# Mutating a minibinder against a phage head-tail joining protein

The target was a phage head-tail joining protein from Pseudovibrio.

Target sequence: MNDVTMLEVVAFEALVSSPDGYGNKTAGYETQFEVRAHFRYLRGGESVIGARLEGIQPVVVTIWRSPDTEAIQTSWRMKDLITGTVYAVRTKVPSDDHLCFELTCESGEIDG

Starting binder sequence: SEANLILEFLRDQVFYLKKRKDENENYEEIAKELKKLIIFLEEAREKGNVREAIKEIKKRLESIAKRISDPILKKYFDLFINKIAKILQ

Computed backbone of the complex, before any changes:
Amino acid sequence: MNDVTMLEVVAFEALVSSPDGYGNKTAGYETQFEVRAHFRYLRGGESVIGARLEGIQPVVVTIWRSPDTEAIQTSWRMKDLITGTVYAVRTKVPSDDHLCFELTCESGEIDG
Amino acid sequence: SEANLILEFLRDQVFYLKKRKDENENYEEIAKELKKLIIFLEEAREKGNVREAIKEIKKRLESIAKRISDPILKKYFDLFINKIAKILQ
């Protein structure tokens, strides 16, 4: 509890559709905001073991609640700005003390 | 530690407010006040008077929260102030 240090810096990116100038739409991720975060890499547990066997790294990401973080949706992605790693946002729940959001995120690299 | 928790909150609010300084004229001033509180608490850790510093920080945050017009941001300042109050009990 007292050791939750926000050592990572991440960008949250929303999936946005844009016209391409030819009457079509393109979808792309656009950065909505950057925020400091704490990562807790998951290990153990049945569902975590299954994800790791498929080459998916699940993490629990803790961020402070704010007008920015209230807007995060599970359709968005998160980019670790230090490593460049991109994570899918899977769930978003308030922490027990209601000061933070805890997100379950997964890096989606499956190389077999 | 409780001091590290408070530092992390303060740093996050500075980060947030500086990104949005064009949206509210008070945000740059508030961010500067919060940065001073960060320095104040860091110095107090070195000197060993952390508890007195936390008491002063709570008082300053209460004043700052009254100047926040965004109801969501104010709510989270108030929640954190309550957390500090519990730390001080």

All structures were computed, and every verdict on binding came from a predicted interface score, not a measurement.

## Variant 1: I72→L

The mutation I72→L, in helix 4 of the binder, left the design about level with the start in silico. Neither sequence could be placed on the target with confidence, so there were no reliable contacts to compare. Moving the branch point of this hydrophobic side chain did not settle the complex, and the starting design remained the reference, the best design so far.

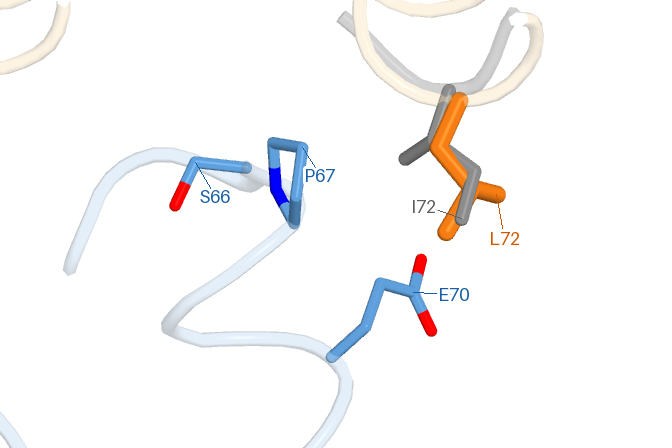
Binder mutation I72→L near target S66, P67 and E70, with the old side chain in gray, the new one in orange and target residues in blue. Only one of the repeated predictions is pictured each time, with dashes for its possible hydrogen bonds; the text goes by what most predictions agree on, which may be fewer bonds.

## Variant 2: L5→F and R20→H

With L5→F and R20→H, both in helix 1, the binder was predicted to bind far better than the start. It now adopted a defined position, with F5 packed against target W64 and L99, while H20 lay against target D68 and formed a hydrogen bond to it.

A phenylalanine ring offers a broad nonpolar surface to a tryptophan, and histidine can both pack and donate a hydrogen bond to a carboxylate. About four turns apart, the two residues may have secured both ends of the helix, though their contributions could not be separated. Both were carried forward in the new reference.

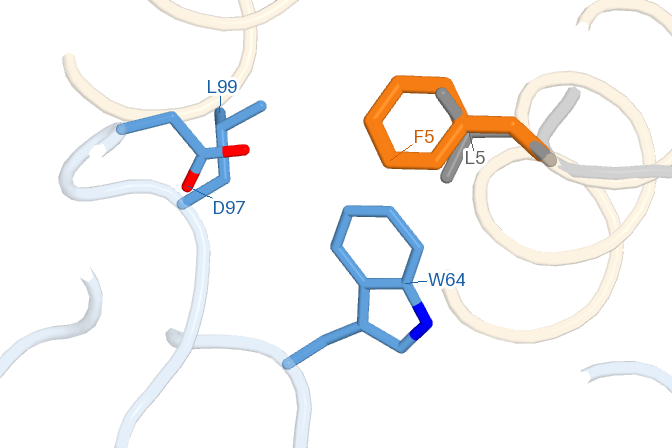
Binder mutation L5→F with target W64, D97 and L99.

## Variant 3: R11→K

The helix 1 mutation R11→K outperformed the reference in silico. Lysine, like the arginine before it, only grazed target R36. The visible gain came one turn along the helix, where binder F15 began to pack against R36. Lysine keeps the positive charge with a smaller end group, which in this sequence may have let the neighboring ring settle more closely. K11 became part of the reference.

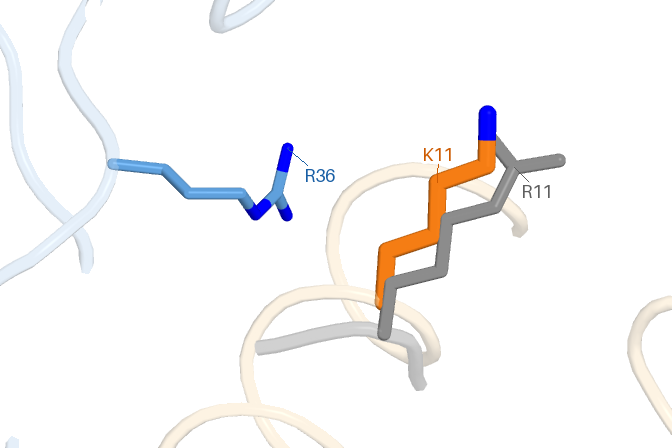
Binder mutation R11→K beside target R36.

## Variant 4: K11→R and D78→N

Reverting K11→R while adding D78→N in helix 4 gave a variant that was far inferior by the score. Binder position 11 still only brushed target R36, and position 78 had no lasting contact with the target as either residue. Elsewhere, binder F15 came away from target V35 and R36, and binder Y16 from target S66.

The loss at F15 was consistent with undoing the previous mutation, but removing the charge at position 78 may also have mattered. Neither mutation was kept.

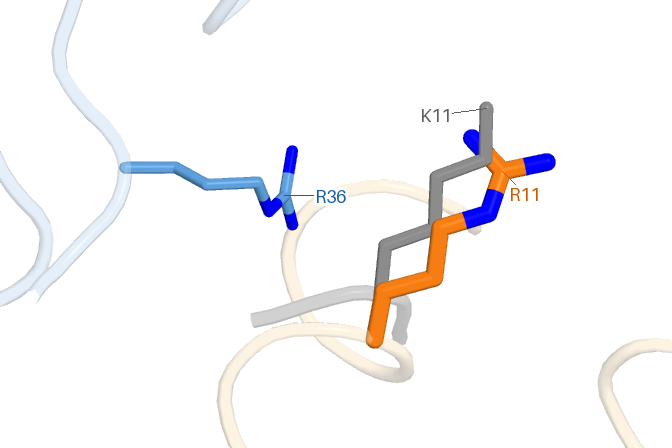
Binder mutation K11→R beside target R36.

## Variant 5: F9→H and F80→Y

The pair F9→H in helix 1 and F80→Y in helix 4 underperformed the reference by a wide margin in silico. Both phenylalanines had rested on target W64, and F80 on target L99 as well. H9 still met W64, but Y80 lost it and hardly reached L99.

Each mutation kept a ring while adding polarity. Burying a polar group without a hydrogen-bond partner is costly, so this patch probably preferred nonpolar rings, although either mutation could have caused most of the decline. The reference retained both phenylalanines.

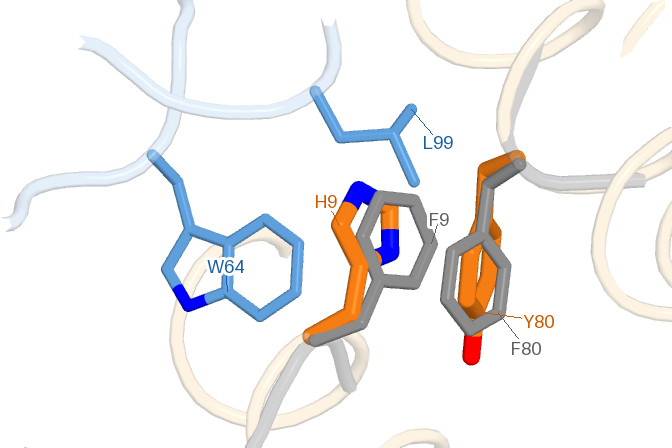
Binder mutations F80→Y and F9→H with target W64 and L99.

## Variant 6: K83→Q

On its own, K83→Q in helix 4 was predicted to bind much worse. Glutamine packed against target L99 as lysine had, so the local contact did not explain the result. Farther away, binder F15 left target R36, and binder K19 lost its salt bridge to target E34. Binder K75 also moved away from the like-charged target R65, but any relief was evidently too small. These scattered changes suggested a shift in how the binder sat, and K83 stayed.

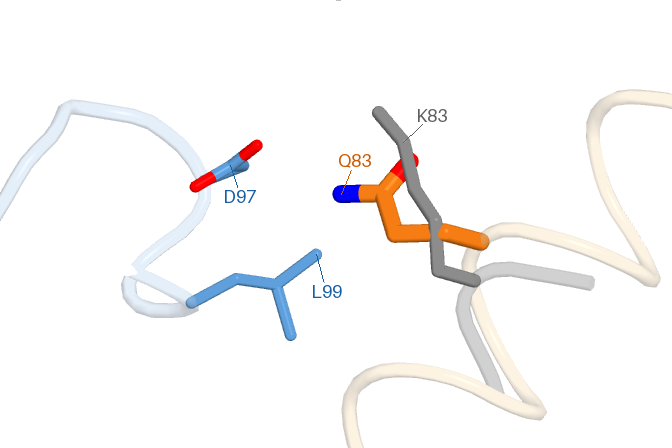
Binder mutation K83→Q with target D97 and L99.

## Variant 7: I72→M

The score placed I72→M, in helix 4, far below the reference. Isoleucine had packed against target P67, and the longer methionine reached target E70 too, while binder K83 gained a salt bridge to target D97. On helix 1, however, binder E8 lost its hydrogen bond to the backbone of target M6, and binder F15 lost target V35 and R36.

The longer side chain may have tilted the binder, adding contacts on helix 4 at the expense of more valuable ones on helix 1. The mutation was dropped.

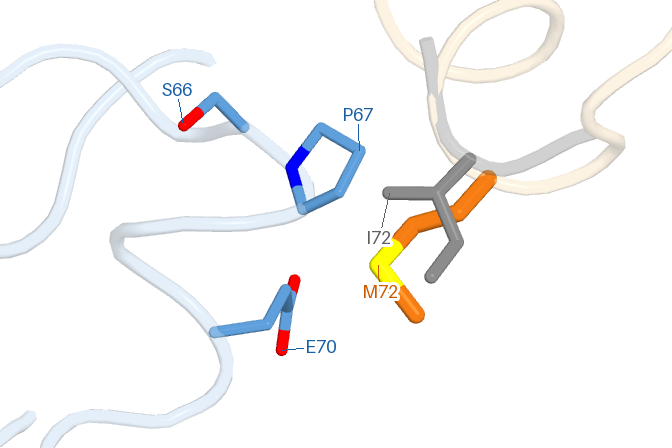
Binder mutation I72→M with target S66, P67 and E70.

## Variant 8: F5→H and H20→Y

Combining F5→H and H20→Y in helix 1 made the design inferior by the score. H5 kept the contact with target W64, and it added packing against target N2 and a hydrogen bond to that residue's backbone. Y20, like histidine, touched and hydrogen-bonded to target D68. Binder K19 switched its salt bridge from target E34 to D68, and binder K83 paired with target D97.

The added polar contacts brought no net benefit. Histidine may have been a poorer partner than phenylalanine for W64, or the larger tyrosine may have displaced the helix. The reference was unchanged.

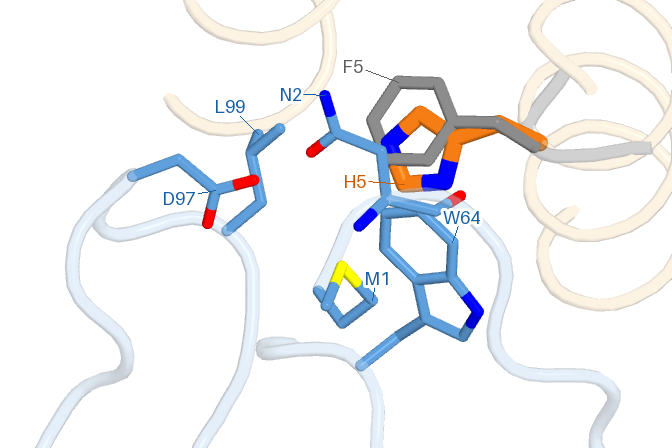
Binder mutation F5→H with target M1, N2, W64, D97 and L99.

## Variant 9: Y16→Q

The variant carrying Y16→Q in helix 1 heavily underperformed in silico. Tyrosine had covered the target loop residues S66, P67 and D68, whereas glutamine met only S66. Binder E8 also lost its bond to the target M6 backbone, and binder F15 lost target V35 and R36. A new salt bridge from binder K19 to target D68 did not compensate.

Aromatic rings pack well against proline, and this one probably helped hold the rest of the helix in place. Y16 was retained.

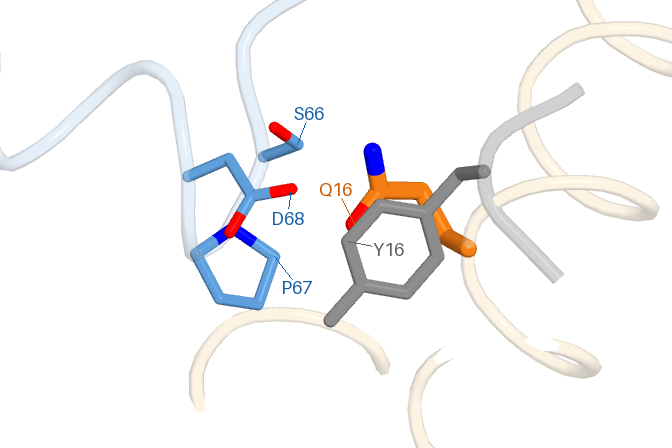
Binder mutation Y16→Q with target S66, P67 and D68.

## Variant 10: K11→Q and H20→K

Predicted binding became much worse with K11→Q and H20→K, both in helix 1. Q11 remained at the fringe of target R36, but binder F15 no longer packed there. K20 formed a salt bridge with target D68 in place of histidine's hydrogen bond and packing.

An exposed salt bridge from a flexible lysine can be worth less than a well-seated ring. That was one possible explanation, and the change at position 11 was another. Neither mutation went forward.

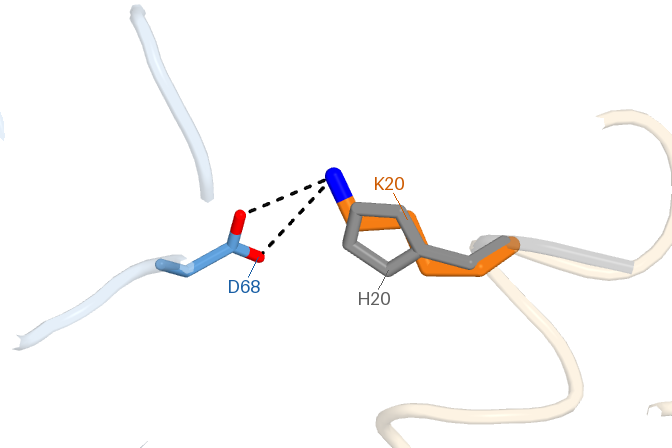
Binder mutation H20→K beside target D68.

## Variant 11: D12→E and K19→Q

The helix 1 mutations D12→E and K19→Q produced a design that was superior by the score. D12 had only packed against target W64. Glutamate, one methylene longer, kept that contact and reached target R36, forming a salt bridge with its side chain and a hydrogen bond with its backbone. Q19 gave up lysine's salt bridge to target E34, instead lying against that residue and hydrogen-bonding to its backbone. Binder E8 also gained packing against target M6.

Backbone groups in a strand move less than exposed side chains, so bonds to them may have fixed the helix more precisely. Neither mutation was tested alone, and both entered the new reference.

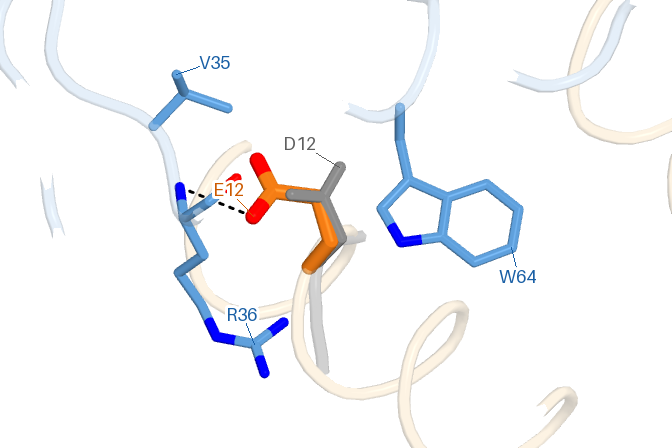
Binder mutation D12→E with target V35, R36 and W64.

## Variant 12: E12→K and Q19→V

At the same two positions, E12→K and Q19→V were predicted to make binding far worse, and no reliable complex emerged. Lysine put a positive charge where glutamate had paired with target R36, and valine's side chain could not reproduce the hydrogen bond to the target E34 backbone. Valine is also less suited to helices than glutamine. Any of these effects could have contributed, and the reference kept E12 and Q19.

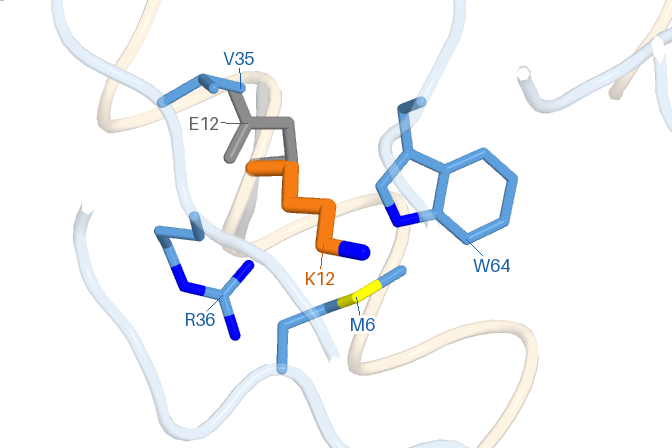
Binder mutation E12→K, with the variant laid onto the earlier design's pose, near target M6, V35, R36 and W64.

## Variant 13: D22→K and Y76→F

With D22→K in helix 1 and Y76→F in helix 4, the variant roughly tied with the reference by the score. Binder position 22 made no persistent target contact with either charge. F76 still lay against target R65 and E70 but, lacking the hydroxyl, lost tyrosine's hydrogen bonds to both.

Unless the mutations offset each other, the ring mattered more than those bonds, perhaps because water could replace them. The reference stood.

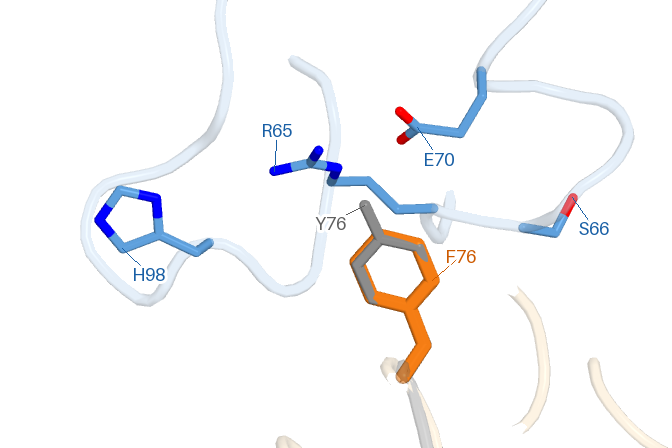
Binder mutation Y76→F with target R65, S66, E70 and H98.

## Variant 14: K11→R

Tested alone in the current reference, K11→R made no appreciable difference in silico. Both side chains packed against target R36. Lysine had been favored in variant 3, so its advantage depended on the surrounding sequence. Possibly binder E12, now holding R36, made the choice at the adjacent position less important. K11 stayed in place.

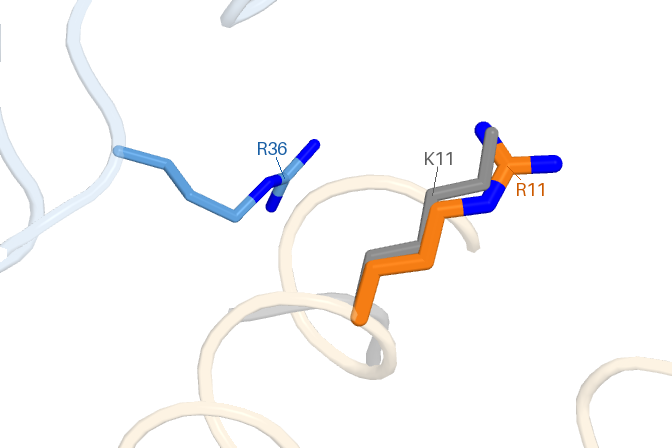
Binder mutation K11→R next to target R36.

## Variant 15: Q19→R

The helix 1 mutation Q19→R underperformed the reference in silico. Arginine preserved the hydrogen bond to the target E34 backbone but stopped packing against that residue, and it formed a salt bridge with target D68. Binder K83 gained a salt bridge to target D97, while binder F15 lost touch with target V9.

Reaching toward D68 may have drawn the helix away from the target's strands, trading close packing for exposed ion pairs. The mutation was not adopted.

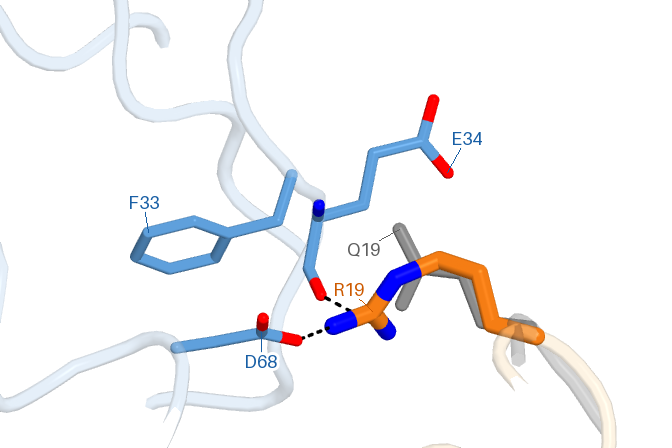
Binder mutation Q19→R with target F33, E34 and D68.

## Variant 16: E8→R and Y16→K

Together, E8→R and Y16→K in helix 1 were far inferior by the score, and the binder could no longer be confidently positioned. E8 had packed against target T5 and M6, hydrogen-bonded to the M6 backbone and formed a salt bridge with target R36. Y16 had covered target S66, P67 and D68.

Arginine would be expected to repel R36, and lysine removed a ring whose replacement had already been costly in variant 9. Their separate effects remained unknown, and both mutations were discarded.

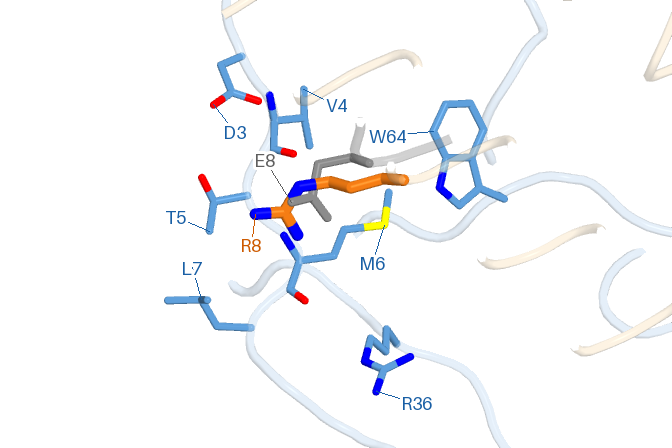
Binder mutation E8→R with target D3, V4, T5, M6, L7, R36 and W64.

## The final design

The best design overall was variant 11, which carried L5→F, R11→K, D12→E, K19→Q and R20→H, all in helix 1. It had a confidently modelled interface and was predicted to bind far better than the start.

Final binder sequence: SEANFILEFLKEQVFYLKQHKDENENYEEIAKELKKLIIFLEEAREKGNVREAIKEIKKRLESIAKRISDPILKKYFDLFINKIAKILQ

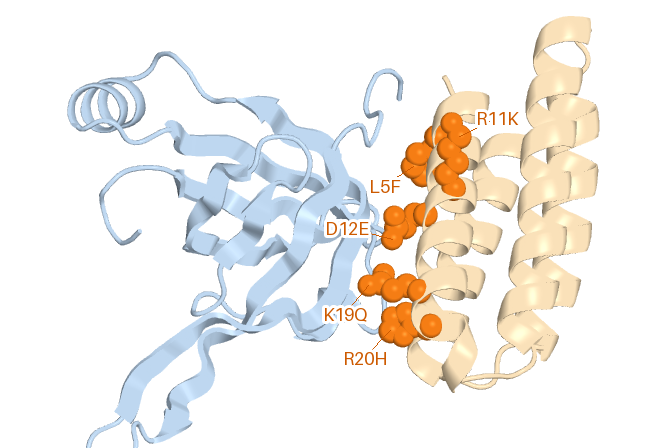
The whole final complex, with the target in pale blue, the binder in pale orange and the side chains that differ from the start as orange spheres.

## What the predictions favored for this target

The predictions favored aromatic packing along binder helix 1, supported by helix 4. Nonpolar rings at binder F5, F9 and F80 gathered around target W64, with binder F80 and K83 against target L99. Binder F15 covered target V9, E34, V35 and R36, and its separation from R36 recurred in several of the poorest variants. Around target P67, the preferred binder residues were a ring at Y16 and isoleucine over methionine at position 72, with L73 alongside. At binder position 76, either tyrosine or phenylalanine appeared to serve against target R65 and E70.

The favored polar residues packed as well as bonded. Glutamates at binder positions 8 and 12 paired with target R36 and reached the target backbone, binder Q19 held the backbone of target E34, and binder H20 met target D68. Once E12 and Q19 were present, binder position 11 accepted lysine or arginine.

The predictions argued against replacing binder Y16 or K83 with glutamine. On the less direct evidence of paired mutations, they also disfavored positive charges at binder positions 8 and 12 and more polar rings around target W64. New salt bridges to target D68 or D97 appeared only in variants that underperformed in silico, so the predictions gave no reason to trade close packing for them.